Editing a minibinder against a Streptococcus AbiEi family antitoxin

The surface this binder covered was mostly one long target loop, where hydrophobic side chains alternated with glutamates, along with the start of a helix and some neighbouring strand and loop residues. The target was a type IV toxin-antitoxin system AbiEi family antitoxin domain-containing protein from Streptococcus, and the binder was an 89-residue minibinder. All structures and binding outcomes here were computed, not measured.

Target sequence: MNDKQEIVNRIENFESNQVFIANDFFEIVGYETVRSTLNRLVKDKKVTRILKGIYYKPKYIELIGEYAMASVDEVADAIARKYNWTIAPSGNTALNLLGLSTQVPAKWIYISDGRYASFNVGKARIEFKHRNNGDISNMSTLTAMVIQSVKAMGKENITSQQIDYLRKKLSEEEKSTLLAEGKTTSVWVYSIIKKISEV

Starting binder: MSFEEELKKALSELRSNPKVKAIEIRYFNIYEGKEKSIRFELKGGHFVTKRNGREFEFRDNVSVIIAVLEQLESVPYLKLLSIKAVKAQ

Modelled complex:
């Protein structure tokens, strides 16, 4: 059996611009074979290395003349998976990902149950801020991101338009989850969650 | 102003102002850290755009601009900045 070919076959079956990590292949073969195989695929331009041990399958988009690359959020998720961290977007990153802000974040900020860390991907900076409490691990990523967005908007600055936007964006199932999971957040944040979840 | 409203305004200016010759779409590439643009020049009733020194002509004037905007919005590390009517040099 050709273990290198099994790795190649799995990657060929990935979706375009799918992010994957070297660890995804360790159950097939040892580290050295995975490393050498992925190094060759990078050299042959079949995959792109984003960071050490993190790769994606590139796709050219003819209509706009750009190579598709993984989103910053997909890269952050791959980093989290590599290190076994639970993460959620925070601050302006959460606002941007929910569509509450059109501004490009200066830094892409995530709360994490892991260590403080920073990574550069091209000109994009991804930062992980440690949180001592495992609150992010006790709720869905969506709930954590909504809570972080409400905090980023600010108690005194939240508008009815922002609440209405989220109310329209979220499905009834997502609203139900938000109400159940969000009970552990602060009183003022939960009061906003209740308004977002109204019909 | 929504990008749909920006496009409508830009198209109106193109029709009403003879000095306006193109629609320019500006966007930001997060990984490159820079602004980029795609320009659609109106020539002979058709939009023409250039990439890598070559011209591409589009028979359906508005649908290609809409397709480009939809593609830019579908790529999450590209951030649409503006859609504007622009004058000749």
């Amino acid at each position: 059996m050709n273990d290198k070919q099994e790795i190649v076959n799995r990657i060929e079956n990935f979706e375009s611009n799918q992010v994957f990590i070297a660890n995804d292949f360790f159950e097939i073969v040892g580290y050295e074979t995975v490393r050498s195989t992925l190094n060759r695929l990078v050299k042959d331009k079949k995959v792109t290395r984003i960071l050490k041990g993190i790769y994606y399958k590139p796709k050219y988009i003819e209509l706009i003349g750009e190579y598709a690359m993984a989103s910053v959020d997909e890269v952050a998720d791959a980093i989290a998976r590599k290190y076994n961290w639970t993460i959620a977007p925070s601050g302006n990153t959460a606002l941007n990902l929910l569509g509450l802000s059109t501004q490009v974040p200066a830094k892409w900020i995530y709360i994490s149950d892991g260590r403080y860390a920073s990574f550069n991907v091209g000109k994009a900076r991804i930062e992980f801020k440690h949180r001592n409490n495992g609150d992010i691990s006790n709720m869905s990523t969506l709930t954590a991101m909504v809570i972080q967005s409400v905090k980023a908007m600010g108690k005194e600055n939240i508008t009815s338009q922002q609440i209405d936007y989220l109310r329209k964006k979220l499905s009834e199932e997502e609203k139900s989850t938000l109400l159940a999971e969000g009970k552990t957040t602060s009183v003022w944040v939960y009061s906003i969650i209740k308004k977002i979840s109204e019909v | 102003m929504s990008f749909e409203e920006e496009l409508k305004k830009a198209l109106s200016e193109l029709r009403s102002n003879p000095k306006v010759k193109a629609i320019e779409i500006r966007y930001f590439n997060i990984y490159e850290g820079k602004e980029k643009s795609i320009r659609f020049e109106l020539k002979g009733g058709h939009f023409v755009t250039k990439r890598n020194g070559r011209e591409f002509e589009f028979r359906d004037n508005v649908s290609v601009i809409i397709a480009v905007l939809e593609q830019l919005e579908s790529v999450p590390y590209l951030k649409l900045l503006s859609i504007k009517a622009v004058k000749a040099q």

Each round edited the incumbent, meaning the best design so far. Edits always refer to binder positions.

Round 1, re: F28L+Y31M on this binder, the prediction was looser binding. The binder's Phe28 had rested on target Val104. Its loop residue Tyr31 had nestled among target Met69, Val72, Val121 and Ala124 while hydrogen bonding to the backbone of Ala70, Ser71 and Val72. The variant could not be placed reliably, and neither edit could be singled out.

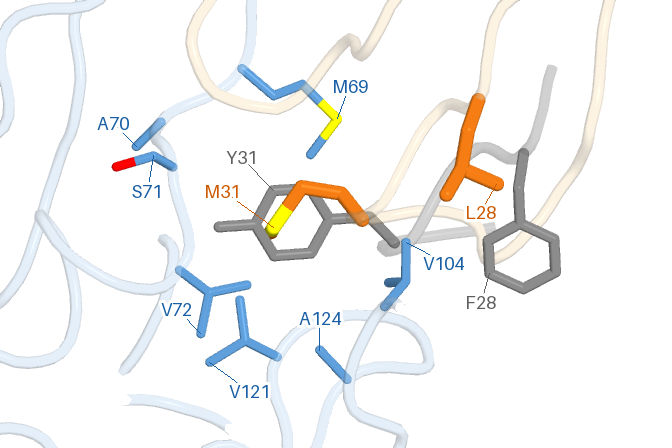
Y31M and F28L near target Met69, Val72 and Val104, with old side chains gray, new ones orange and target residues blue. These views use one predicted model apiece and draw its polar contacts as dashes; the text follows the consensus of the predictions, so the two can differ.

So here was the deal with Y27F+K36R in round 2: it was predicted to bind worse. Both binder strand residues had held target Glu66, Tyr27 by a hydrogen bond and Lys36 by a salt bridge. Phenylalanine lacks the hydroxyl and arginine changes the reach of the charge, so either could have mattered, but no dependable complex emerged.

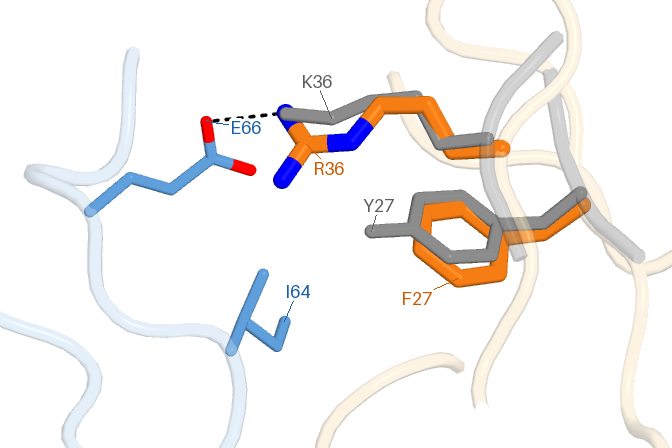
K36R and Y27F beside target Ile64 and Glu66.

Relative to the incumbent, Y31F in round 3 made the modelled interaction weaker, and the binder's placement became uncertain. Only a hydroxyl had been removed, which suggested that its hydrogen bonds to the target backbone at Ala70 through Val72 helped hold the binder in position.

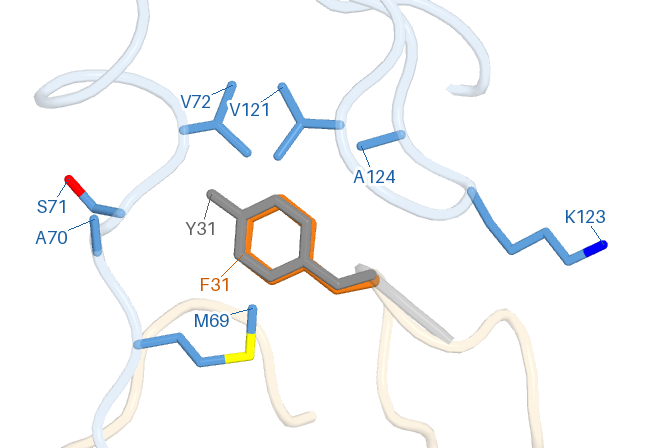
Y31F with target Ala70, Ser71 and Val72.

Round 4, re: I30D+Y31M+E32D, computed binding was looser. The binder's Ile30 had lain against target Val104 and Trp108, probably a poor setting for a charge. The Tyr31 ring went too, while Asp32 kept the negative charge that had sat near target Glu66. With no trustworthy placement, these explanations stayed tentative.

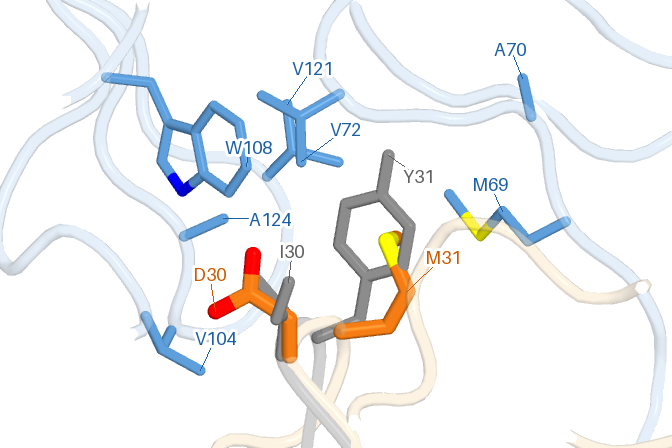
Y31M and I30D laid onto the earlier design's pose, near target Val72, Val104 and Trp108.

Round 5's variant, K36V+L78H+K79A, was expected to bind worse. It removed the binder lysine paired with target Glu66, replaced the leucine leaning on that same glutamate, and cut back Lys79, which had reached target Thr102 and Val104. The complex was too uncertain to show which loss counted.

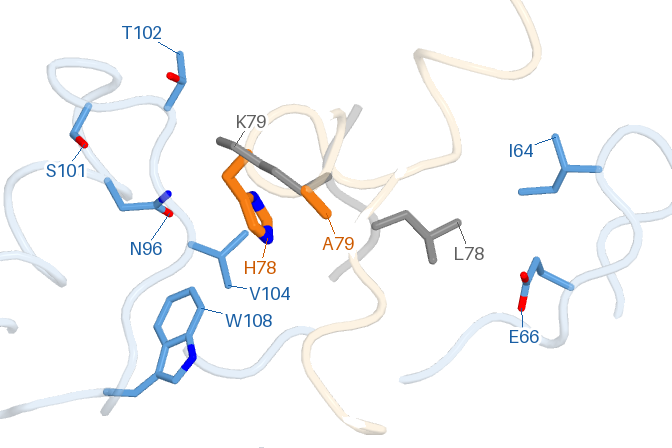
L78H and K79A laid onto the earlier design's pose, near target Glu66, Thr102 and Val104.

Relative to the incumbent, E32D+R51E+K79E in round 6 made the predicted interaction far weaker. The binder's Arg51 had only grazed target Ile64 and Gly65. Turning two positive residues negative may have repelled the glutamate-bearing target loop, though no reliable structure supported this. The starting design remained the incumbent.

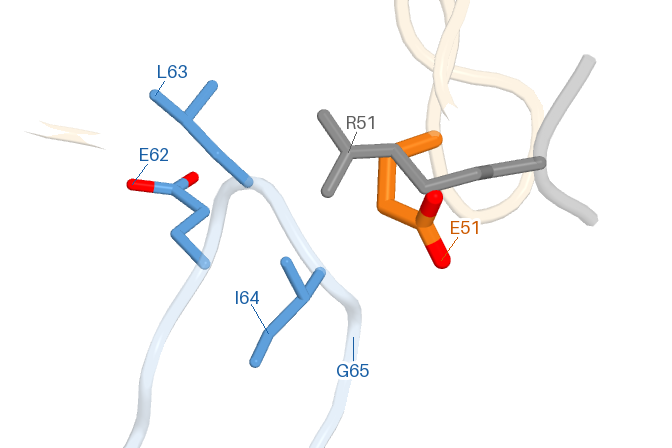
R51E near target Glu62, Leu63, Ile64 and Gly65.

Round 7, re: R51V+V75L+K79Y, the prediction was tighter binding. The binder's Leu75 settled against target Ile61, which valine had only brushed. Tyr79 kept the Val104 contact, traded target Thr102 for Asn96 and Pro105, and hydrogen bonded to Asn96. Val51 merely skimmed the target loop. The added packing plausibly outweighed losing binder Asn29's bond to Glu66 and Ile30's contact with Val104. All three edits were carried forward, with the credit unassigned.

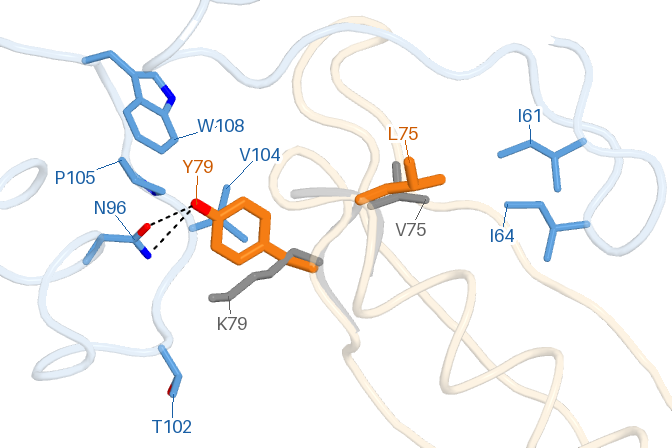
K79Y and V75L with target Ile61, Asn96, Val104 and Pro105.

Here was the deal with Y27R+A67R in round 8: predicted binding was about the same, so the incumbent stayed. Binder position 27 exchanged a hydrogen bond and packing with target Glu66 for a salt bridge, perhaps an even trade. Helix position 67 hardly reached target Leu63 with either side chain.

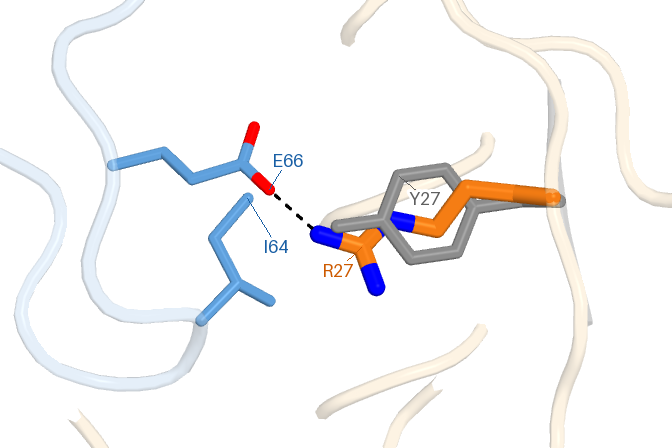
Y27R beside target Ile64 and Glu66.

Relative to the incumbent, I30V+N52D in round 9 made the computed interaction stronger, and both edits were kept. The binder's smaller Val30 eased away from target Val72 and Trp108, while Asp52 preserved asparagine's hydrogen bond to target Tyr60. Those contacts did not explain the gain. A subtle reseating might have, since binder Asn29 regained its bond to Glu66 and Val51 closed onto target Leu63 and Ile64.

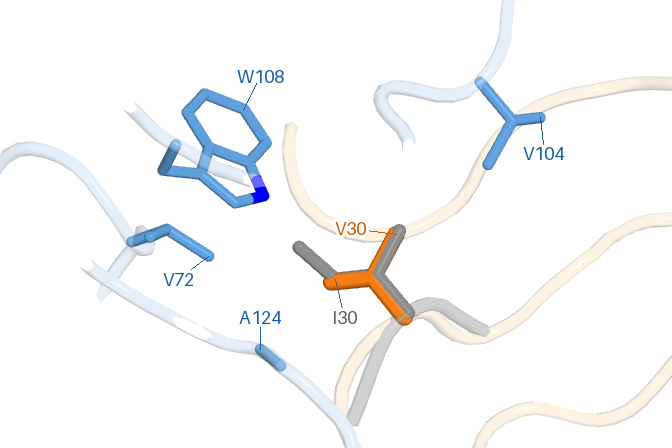
I30V among target Val72, Val104, Trp108 and Ala124.

Round 10, re: Y31I, modelled binding was looser. The binder's Ile31 retained contact with target Met69 and the main-chain bond to Lys123, but lost Val72, Val121, Ala124 and the side-chain hydrogen bonds. A short, branched residue apparently could not reach across this pocket.

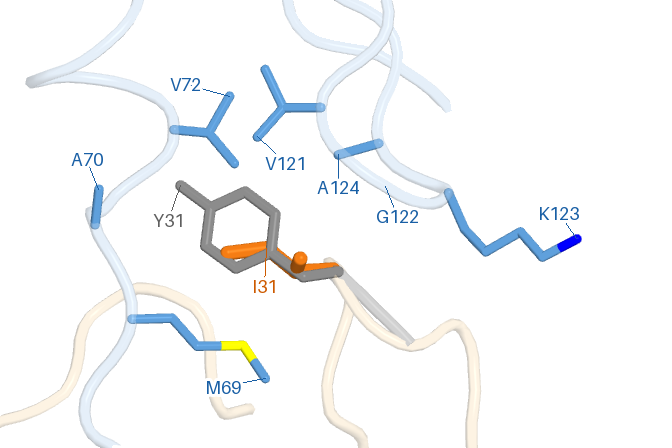
Y31I among target Met69, Val72, Val121 and Lys123.

Round 11's variant, Y27A+N29V+E32R, was predicted to bind far worse. The binder's Arg32 replaced an unfavorable like-charge pairing with a salt bridge to target Glu66, but positions 27 and 29 stopped hydrogen bonding to that glutamate. Binder Phe56 also came off target Glu62 and Leu63. The new charge pair seemingly could not make up for the dismantled network.

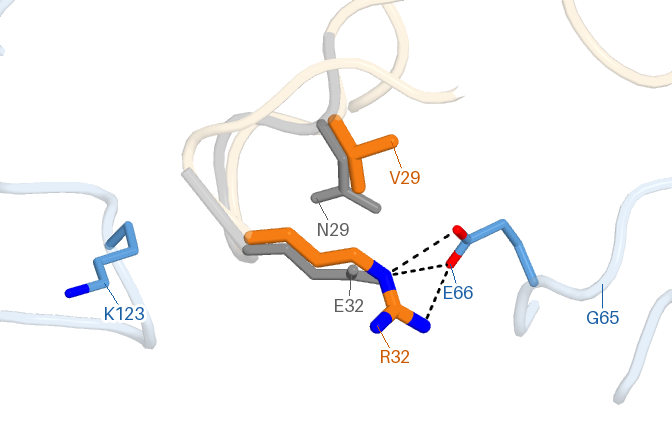
E32R and N29V near target Gly65, Glu66 and Lys123.

Relative to the incumbent, R54F+L72F+L78N in round 12 weakened the predicted interaction. The binder's Arg54 had formed a salt bridge with target Glu62, Leu72 had met Ile64, and Leu78 had lain along Glu66. None of the replacements held a steady contact, so the added aromatic bulk bought no packing at those positions.

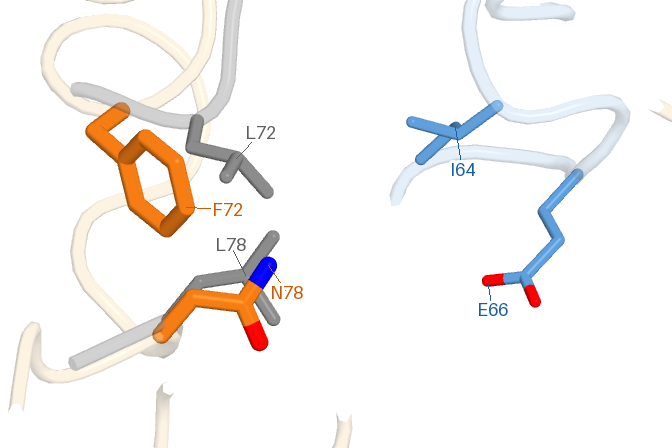
L78N and L72F with target Ile64 and Glu66.

Round 13, re: Y31M alone, computed binding was far looser. The binder's Met31 still touched target Met69 and Val121 and kept the main-chain bond to Lys123, but Val72, Ala124 and the hydroxyl's bonds were lost. A flexible hydrophobic chain appeared to be a poor substitute for a rigid ring with a polar tip.

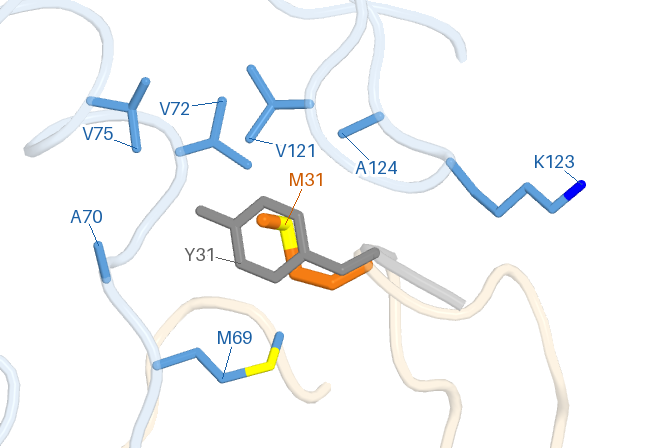
Y31M among target Met69, Val72, Val121 and Ala124.

So here was the deal with F56Y in round 14: it was expected to bind worse. The binder's strand residue Phe56 had covered target Glu62 and Leu63, whereas tyrosine only grazed Glu62, and the neighbouring Arg54 salt bridge disappeared. Here an added hydroxyl may have pushed the ring out of position.

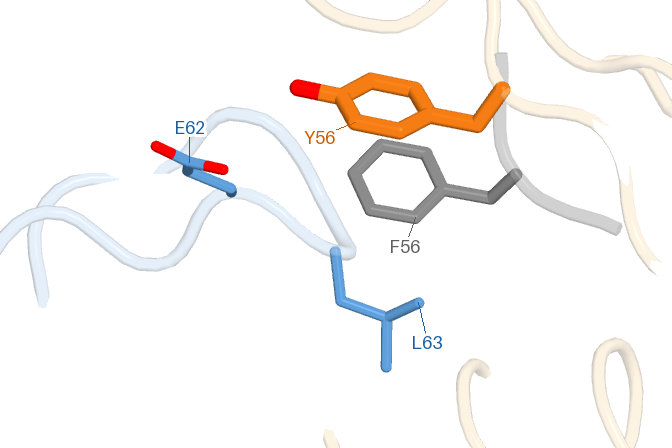
F56Y beside target Glu62 and Leu63.

Relative to the incumbent, F56Y+Q71K in round 15 made the modelled interaction weaker. On the binder's helix, Lys71 met target Ile61 and Ile64 just as glutamine had. Tyr56 repeated its earlier losses, making it the likelier cause, and binder Val51 and Val68 also gave up some packing.

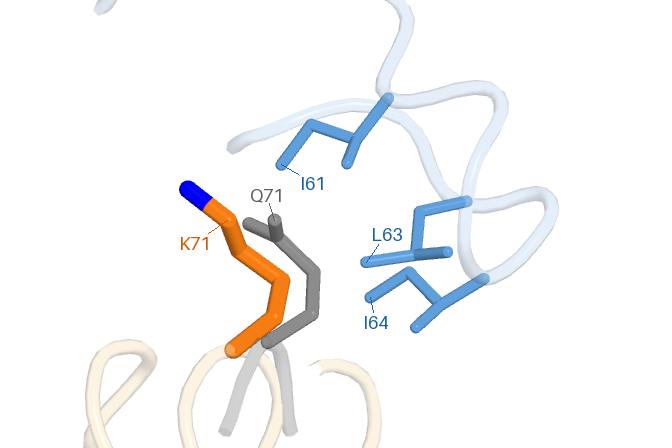
Q71K with target Ile61, Leu63 and Ile64.

Round 16, re: Y77N, the prediction was tighter binding, and this became the incumbent. The binder's Asn77 kept a hydrogen bond to target Tyr67's backbone and contact with Met69, while losing the bond to Met69's backbone. Binder Pro76 gained packing on Ala70 and Val30 on Val72, although Leu75 left Ile61 and Tyr79 left Asn96. The smaller residue may have let this binder loop sit better, but the mixed contacts left that open.

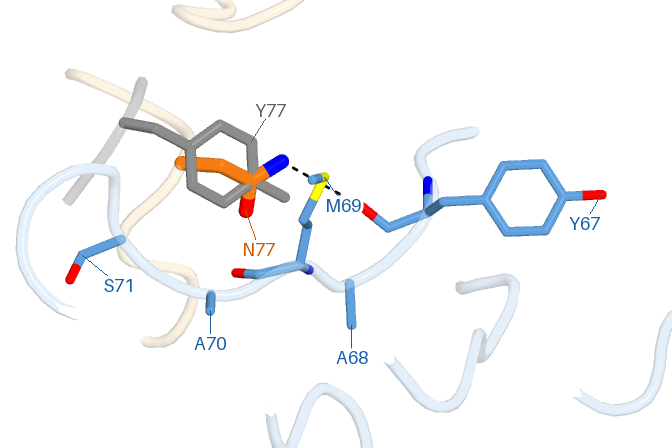
Y77N along target Tyr67, Met69 and Ala70.

Round 17's variant, Y31F+N61T+K84E, was computed to bind far worse. The binder's Phe31 filled the same hydrophobic pocket without the hydrogen bonds to target Ala70, Ser71 and Val72. Binder positions 61 and 84 had no lasting target contact before or after. Given round 3, the missing hydroxyl was the main suspect, though indirect effects remained possible.

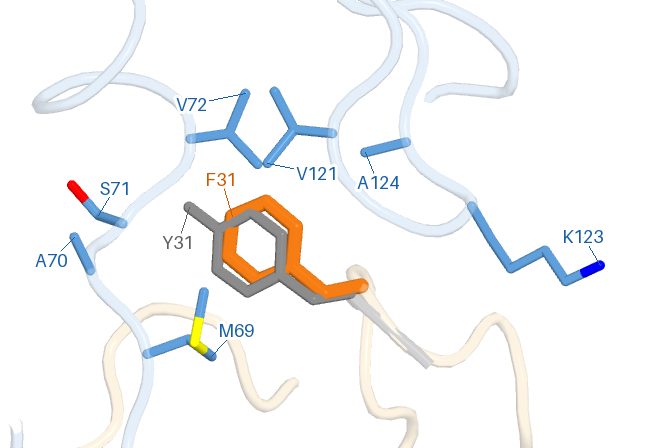
Y31F among target Met69, Ala70, Ser71 and Val72.

Relative to the incumbent, Q71F in round 18 made the predicted interaction neither stronger nor weaker, and it was not kept. The binder's Phe71 added target Leu63 to its Ile61 and Ile64 contacts, but binder Leu72 lost Ile64, possibly cancelling the gain.

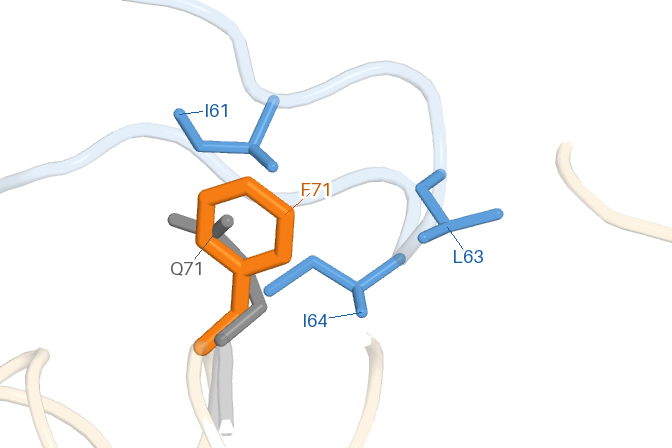
Q71F with target Ile61, Leu63 and Ile64.

The best design overall came from round 16. It carried I30V+R51V+N52D+V75L+Y77N+K79Y and was predicted to bind far better than the start, with a confidently modelled interface.

Final binder: MSFEEELKKALSELRSNPKVKAIEIRYFNVYEGKEKSIRFELKGGHFVTKVDGREFEFRDNVSVIIAVLEQLESLPNLYLLSIKAVKAQ

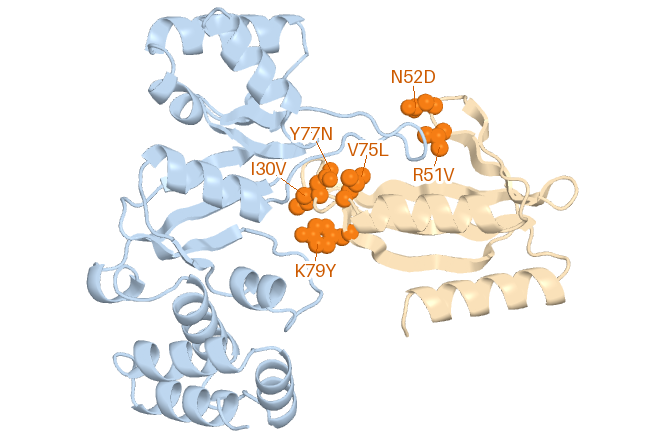
The whole final complex, with the target pale blue, the binder pale orange and side chains that differ from the start as orange spheres.

What the predictions favored most clearly was tyrosine at binder position 31, with its ring among target Met69, Val72, Val121 and Ala124 and its hydroxyl on the target backbone. They also favored surrounding target Glu66 with hydrogen bond donors and positive charge from binder Tyr27, Asn29 and Lys36, with Leu78 alongside and arginine apparently tolerated at 27. Target Leu63 and Ile64 suited hydrophobic cover from binder Ile38, Val51, Phe56, Val68 and Leu72, edged by Asp52 bonding to target Tyr60 and Arg54 pairing with Glu62. Binder position 77 did better with asparagine than tyrosine, and 71 accepted glutamine or phenylalanine. Val30, Val51, Asp52, Leu75 and Tyr79 were favored only as parts of combined edits.

The predictions argued against phenylalanine, isoleucine or methionine at binder position 31 and against tyrosine at 56. Less directly, they also argued against stripping away the partners of target Glu66 or making binder positions 51 and 79 acidic together.